Designing a minibinder against a peptidase M15C domain-containing protein

The target was a peptidase M15C domain-containing protein.

Target sequence: MSFRTAYGNAWSENGWRMCNRDECEIVDGPHMDTAPLRSGAPAIILGDFVRRYDREVAPVISEVWGWSALNAVGDSNHLSGTAVDINAPQWAWGVRTMPATLVDRIEALVAEYEGAVFWGRWWDRPDEMHFQIGWPESDPRLDRIVAKITNPTPAYNPRTDPYVRTGFLQLIPPSRWPQ

Starting binder sequence: MTEAELEELHAEFSRRFQDAPTPEALRAEVERAGAQVPGLDEDDFHDLLQAVFPAWQRHRAGEELDF

Predicted complex (target, then binder):
């Protein structure tokens, strides 16, 4: 069969076709041997996200959850291989309990994906452990984010940023420049 | 294991372990019970665990489960 349905749905909430485990892969990352991710953009984007989360936000200390054959939510993005739960045992479903400093770090990281990663905390009924692909399967912006990850631009240089006034950052010690 | 069989285990474990006091206790109970299920391989176990945890958390928040 070319397509799967799950709980009567052919498409997950974020607009990705439901998939089987054999359409997913395991990527390198902390505790990610338990997290099948849909091959292609989802595996590349979410794999990069989890690795950076571990380095820049907080240690990933529990198995990461990805694709699953089952979910209590019938259009869950875990059913299409386009979502991860990070440190799920520590963050209760349906509530906001993360410390503000952790929230700030996650917001900063998510912002670097330009909308390609959606944080479950942003739902009205929030899931703070949950991150997913934020655009549907057909969205052409996915290719741009994948290219950014696999062919990273050179490190930001404030001296070449047309947004920064001439000389401003040169007057500020390097330890105070934007990173 | 078939998806229908996993759904039955999901419903059973969610009801059976809904009063686990901590996430660690829940995982331990699921592991212990899962080890006794013939044909439950590692992939099936992780699918089951991913489904049981959110059900448990919803129960702790006072929601009725559909099982």
């Amino acid at each position: 069969m070319s397509f799967r349905t799950a709980y009567g749905n052919a498409w997950s909430e974020n607009g990705w076709r439901m998939c089987n485990r054999d359409e997913c892969e395991i990527v390198d990352g902390p505790h990610m041997d338990t997290a099948p991710l849909r091959s292609g953009a989802p595996a590349i984007i979410l794999g990069d996200f989890v690795r950076r989360y571990d380095r820049e936000v907080a240690p990933v200390i529990s198995e990461v959850w990805g694709w699953s054959a089952l979910n209590a939510v019938g259009d869950s993005n875990h059913l299409s291989g386009t979502a991860v739960d990070i440190n799920a045992p520590q963050w209760a479903w349906g509530v906001r309990t993360m410390p503000a400093t952790l929230v700030d770090r996650i917001e900063a990281l998510v912002a670097e994906y330009e909308g390609a990663v959606f944080w479950g905390r942003w739902w009205d009924r929030p899931d703070e452990m949950h991150f997913q692909i934020g655009w549907p399967e057909s969205d052409p912006r996915l290719d741009r984010i994948v290219a950014k990850i696999t062919n990273p631009t050179p490190a930001y240089n404030p001296r070449t940023d047309p947004y920064v006034r001439t000389g401003f950052l040169q007057l500020i010690p390097p330890s105070r420049w934007p990173q | 294991m078939t998806e229908a069989e996993l759904e039955e285990l999901h419903a059973e474990f969610s009801r059976r372990f809904q009063d686990a006091p901590t996430p660690e206790a829940l995982r331990a109970e699921v592991e212990r019970a899962g080890a006794q299920v013939p044909g439950l391989d590692e992939d099936d176990f992780h699918d089951l665990l991913q489904a049981v945890f959110p059900a448990w958390q919803r129960h702790r928040a006072g929601e009725e489960l559909d099982f």

All structures were computer models, and every effect on binding was predicted from them rather than measured.

Variant 1. Asp47→Ala and Gln50→Glu, both in the binder's third helix, were predicted to impair binding. Asp47 had formed a salt bridge with target Arg21 and a hydrogen bond with target Ser68, while Gln50 had lain against target Trp65 and hydrogen-bonded to the backbone of target Gly66. The variant could not be placed reliably, perhaps because alanine lacks a carboxylate and glutamate lacks glutamine's hydrogen-bond donor. The starting design remained the incumbent.

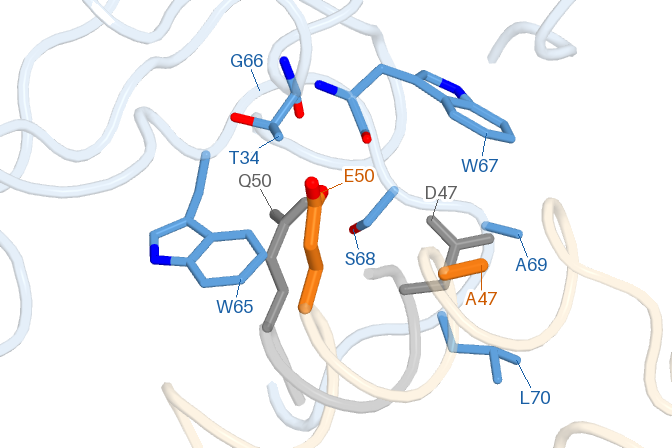
Asp47→Ala and Gln50→Glu, with old side chains in gray, new ones in orange and target residues, including Trp65, Gly66 and Ser68, in blue. The close-ups each come from a single predicted structure, whose polar contacts are dashed; the text counts only contacts that most of the models share.

Variant 2. Arg27→Met in the second helix and Arg58→Phe in the third were expected to enhance affinity. Position 27 traded a salt bridge with target Glu63 for packing against target Pro89. Phe58 kept the arginine's contact with target Trp93 and also reached target Val73. Nonpolar side chains plausibly suited these nonpolar partners, although neither replacement could be credited alone. Both were carried forward.

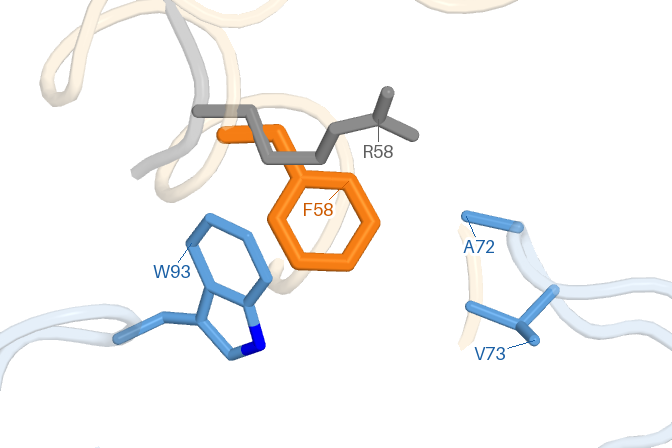
Arg58→Phe beside target Ala72, Val73 and Trp93.

Variant 3. Met27→Trp with Ala55→Tyr underperformed the incumbent in silico. Trp27 touched target Glu63 and Trp65 as well as Pro89, but Tyr55, in the third helix, found no lasting partner where alanine had grazed target Ala72. The backbone of binder Asp47 also lost its hydrogen bond to target Ser68, so the added bulk may have shifted the helix. Neither replacement was kept.

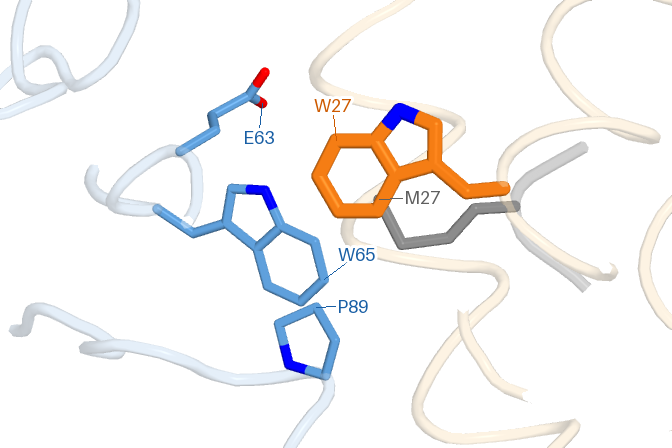
Met27→Trp with target Glu63, Trp65 and Pro89.

Variant 4. Leu49→Tyr and Phe58→Arg, in the third helix, were predicted to be harmful. Tyr49 rested on target Trp65 as leucine had. Arg58 retained target Trp93 but no longer packed against target Val73, and it lay near target Arg125, where like charges may have repelled. The incumbent stood.

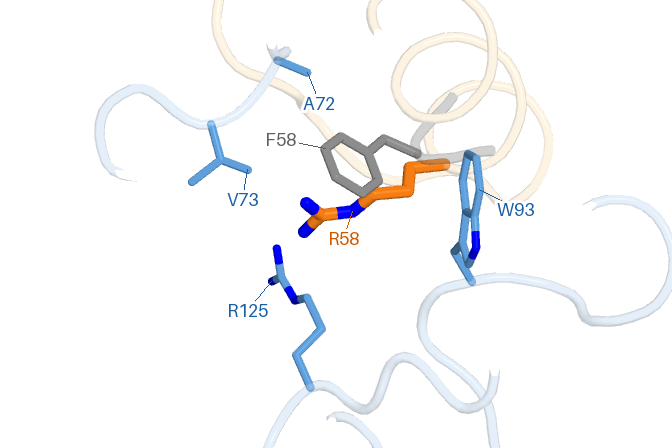
Phe58→Arg among target Val73, Trp93 and Arg125.

Variant 5. Pro23→Met in the second helix, paired with Asp47→Gly, was expected to reduce affinity sharply. Pro23 had sat against target Pro89, and Asp47 had engaged target Arg21, Ser68 and Ala69. No dependable arrangement emerged, and the pair was dropped. Glycine cannot form the salt bridge and tends to loosen helices, either of which could have contributed.

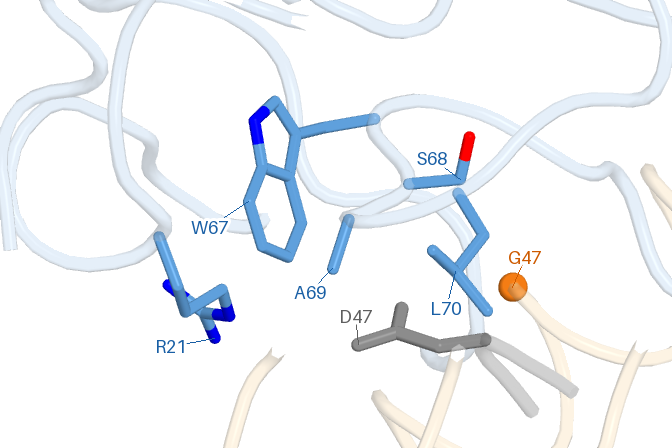
Asp47→Gly near target Arg21, Ser68 and Ala69.

Variant 6. Asp47→Pro and Ala55→Pro were predicted to impair binding severely. Ala55 had only brushed target Ala72, but Asp47 had bonded to target Arg21 through its side chain and to target Ser68 through its backbone. The new contacts were uncertain. Proline has neither a charge nor a backbone amide hydrogen, so the pair may have both removed an anchor and distorted the third helix. It was discarded.

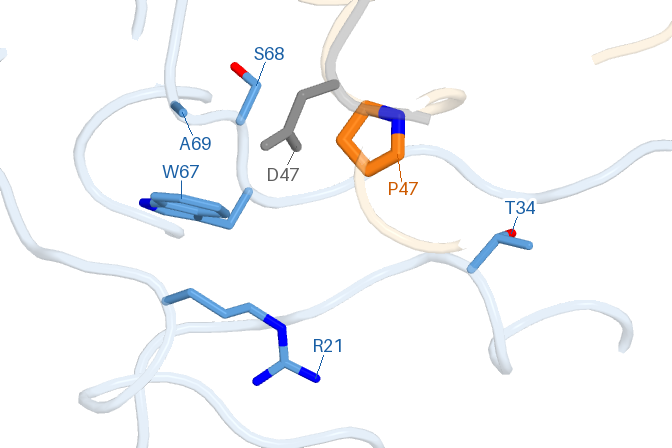
Asp47→Pro with target Arg21, Trp67, Ser68 and Ala69.

Variant 7. Met27→Val with Asp43→Gly underperformed by a wide margin in silico. Met27 had contacted target Pro89, while Asp43, in the third helix, had formed its own salt bridge with target Arg21. Modelling gave no trustworthy complex. Loss of that charge pair was one possible cause, as was the weaker helix preference of both new residues. The incumbent was unchanged.

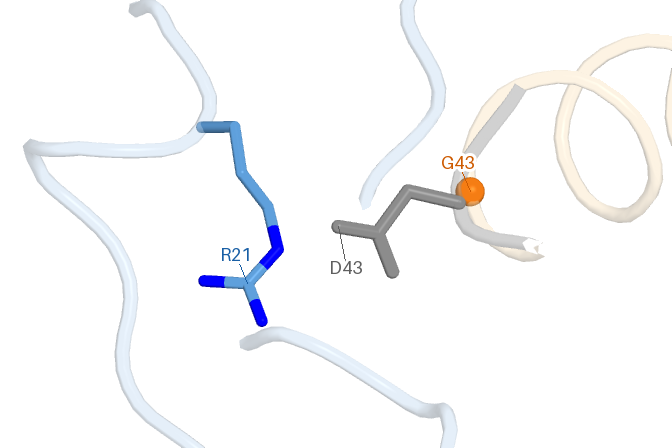
Asp43→Gly beside target Arg21.

Variant 8. Phe58→Tyr, made alone, was predicted to improve binding. Phenylalanine had packed against target Val73 and Trp93, whereas tyrosine only skimmed target Ala72 and Val73. Binder Phe53 and Pro54 gained contact with target Trp93, and binder Ala61 lost it. These shifts did not clearly explain the gain. Tyr58 joined Met27 in the incumbent.

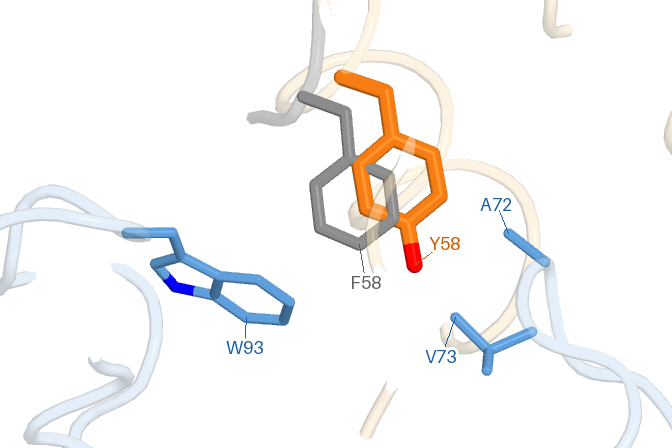
Phe58→Tyr with target Ala72, Val73 and Trp93.

Variant 9. Glu42→His and His46→Phe, in the third helix, were predicted to be very harmful. Glu42 had scarcely reached target Thr34, while His46 had leaned on that residue and hydrogen-bonded to target Glu63. The variant's placement was unresolved, but phenylalanine cannot make that bond, which suggested that position 46 needed a polar group. Both replacements were set aside.

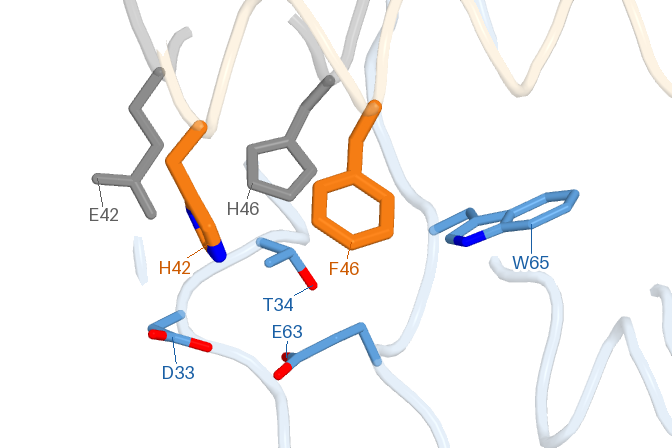
Glu42→His and His46→Phe near target Asp33, Thr34, Glu63 and Trp65.

Variant 10. Leu49→Tyr with Phe53→Asp was expected to reduce affinity greatly. Both original third-helix residues had packed against target Trp65, and Phe53 had also met target Pro89 and Trp93. No reliable new contacts could be assigned, though a small charged side chain was probably a poor match for those rings. The incumbent was retained.

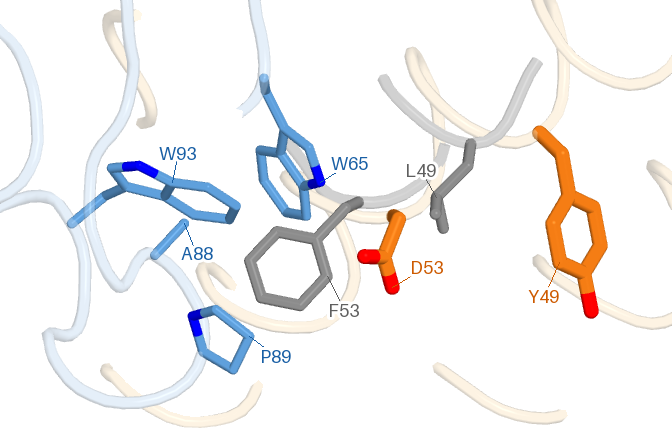
Leu49→Tyr and Phe53→Asp among target Trp65, Ala88, Pro89 and Trp93.

Variant 11. His46→Arg and Pro54→Glu strongly outperformed the incumbent in silico. Arg46 formed a salt bridge with target Glu63 in place of histidine's hydrogen bond. Position 54 exchanged packing against target Trp93 for a hydrogen bond to target Asn71, despite the nearby negative charge of target Asp85, and binder Gln50 gained a hydrogen bond to target His78. Removing a proline from within the third helix may also have improved its geometry. Both replacements were carried forward.

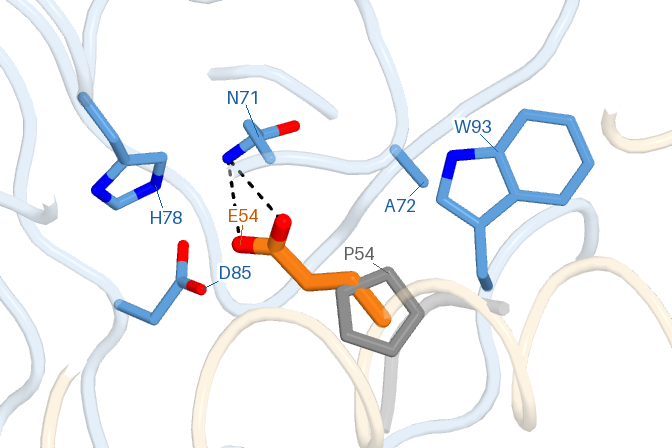
Pro54→Glu with target Asn71, His78, Asp85 and Trp93.

Variant 12. Glu54→Lys and Tyr58→Arg were predicted to be harmless but brought no gain. Lys54 formed a salt bridge with target Asp85 and hydrogen-bonded to target His78 instead of Asn71. Tyr58 had packed against target Ala72, Val73 and Trp93 in the incumbent, and Arg58 kept only the tryptophan. Better charge pairing may have offset poorer packing. The incumbent stayed.

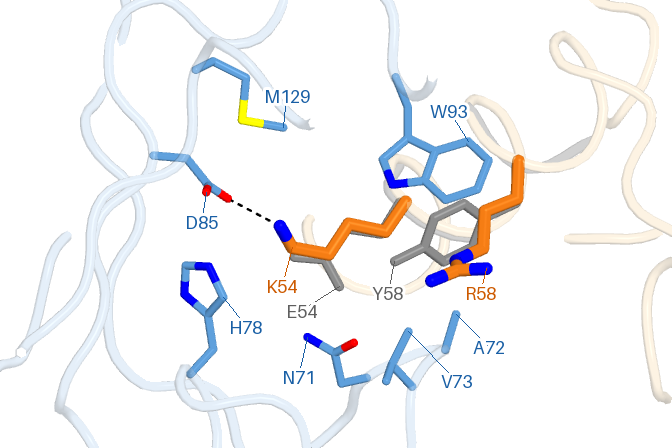
Glu54→Lys and Tyr58→Arg near target Val73, His78, Asp85 and Trp93.

Variant 13. Glu7→Ser in the binder's first helix and Glu63→Asn in its closing loop were predicted to impair binding. Glu7 had hydrogen-bonded to target Tyr7 and packed against target Leu70, whereas the shorter serine only grazed the leucine. Asn63 stayed against target Trp93 but lacked the glutamate's salt bridge to target Arg125. Either loss could have mattered, and both glutamates were retained.

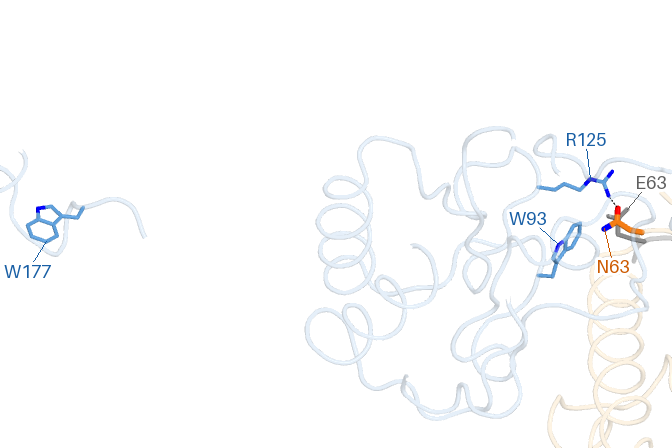
Binder Glu63→Asn beside target Trp93, Arg125 and Trp177.

Variant 14. Arg46→His, a lone reversal, was expected to leave affinity about the same. Histidine replaced the salt bridge to target Glu63 with a hydrogen bond and regained contact with target Thr34. Either side chain seemed adequate, implying that Pro54→Glu had supplied most of the gain in variant 11. The incumbent kept Arg46.

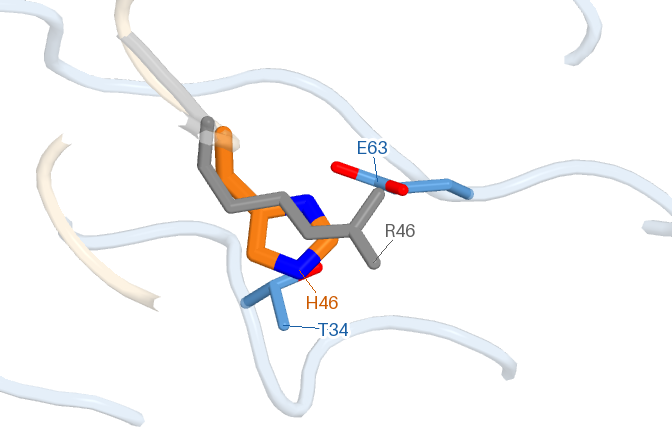
Arg46→His with target Thr34 and Glu63.

Variant 15. Leu49→Val and Ala55→Leu underperformed badly in silico. Position 49 remained in marginal contact with target Trp65, and Leu55 packed against target Ala72, which alanine had hardly reached. However, binder Glu7 and Met27 lost their contacts with target Leu70 and Pro89, respectively, and binder Asp47 lost its backbone hydrogen bond to target Ser68. The larger leucine may have displaced the binder, or valine may have weakened the helix. Neither was adopted.

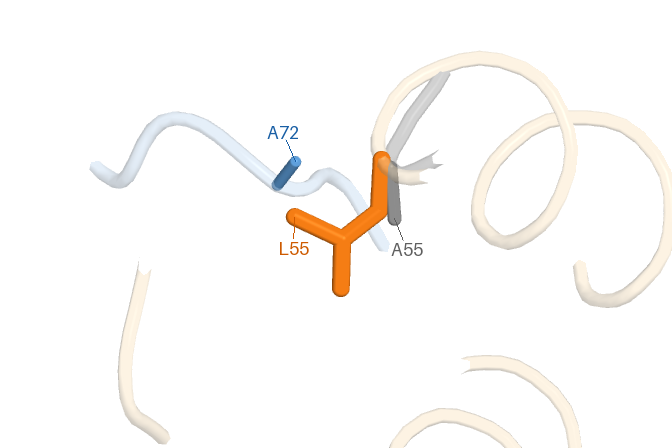
Ala55→Leu beside target Ala72.

The best design was variant 11, which carried Arg27→Met, His46→Arg, Pro54→Glu and Arg58→Tyr relative to the start. It was predicted to bind far better than the starting design, and its interface was modelled with confidence.

Final binder sequence: MTEAELEELHAEFSRRFQDAPTPEALMAEVERAGAQVPGLDEDDFRDLLQAVFEAWQYHRAGEELDF

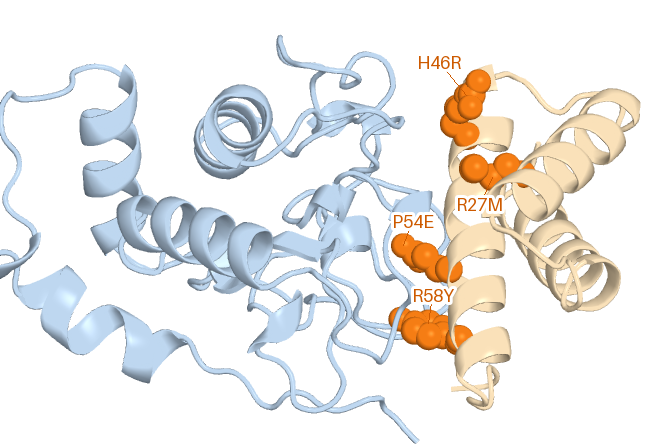
The final complex, with the target in pale blue, the binder in pale orange and side chains that differ from the start as orange spheres.

The predictions favored an interface carried by the binder's third helix. Its polar part used acidic residues at 43 and 47 against target Arg21, histidine or arginine at 46 against target Glu63, and glutamine at 50 against target Gly66 and His78. Its nonpolar part used phenylalanine at 53 on target Trp65 and an aromatic residue, preferably tyrosine, at 58 beside target Val73 and Trp93. Position 54 appeared to favor a polar, helix-compatible residue over proline: glutamate served, and lysine was tolerated alongside Arg58. Outside this helix, the favored designs had Met27 on target Pro89 and glutamates at 7 and 63 facing target Tyr7 and Arg125.

The predictions disfavored variants that removed the aspartates at 43 or 47, introduced glycine or proline into the third helix, put phenylalanine at 46 or aspartate at 53, replaced Leu49 or enlarged Ala55. Each of these warnings came from paired replacements, so the share of any single position remained an inference.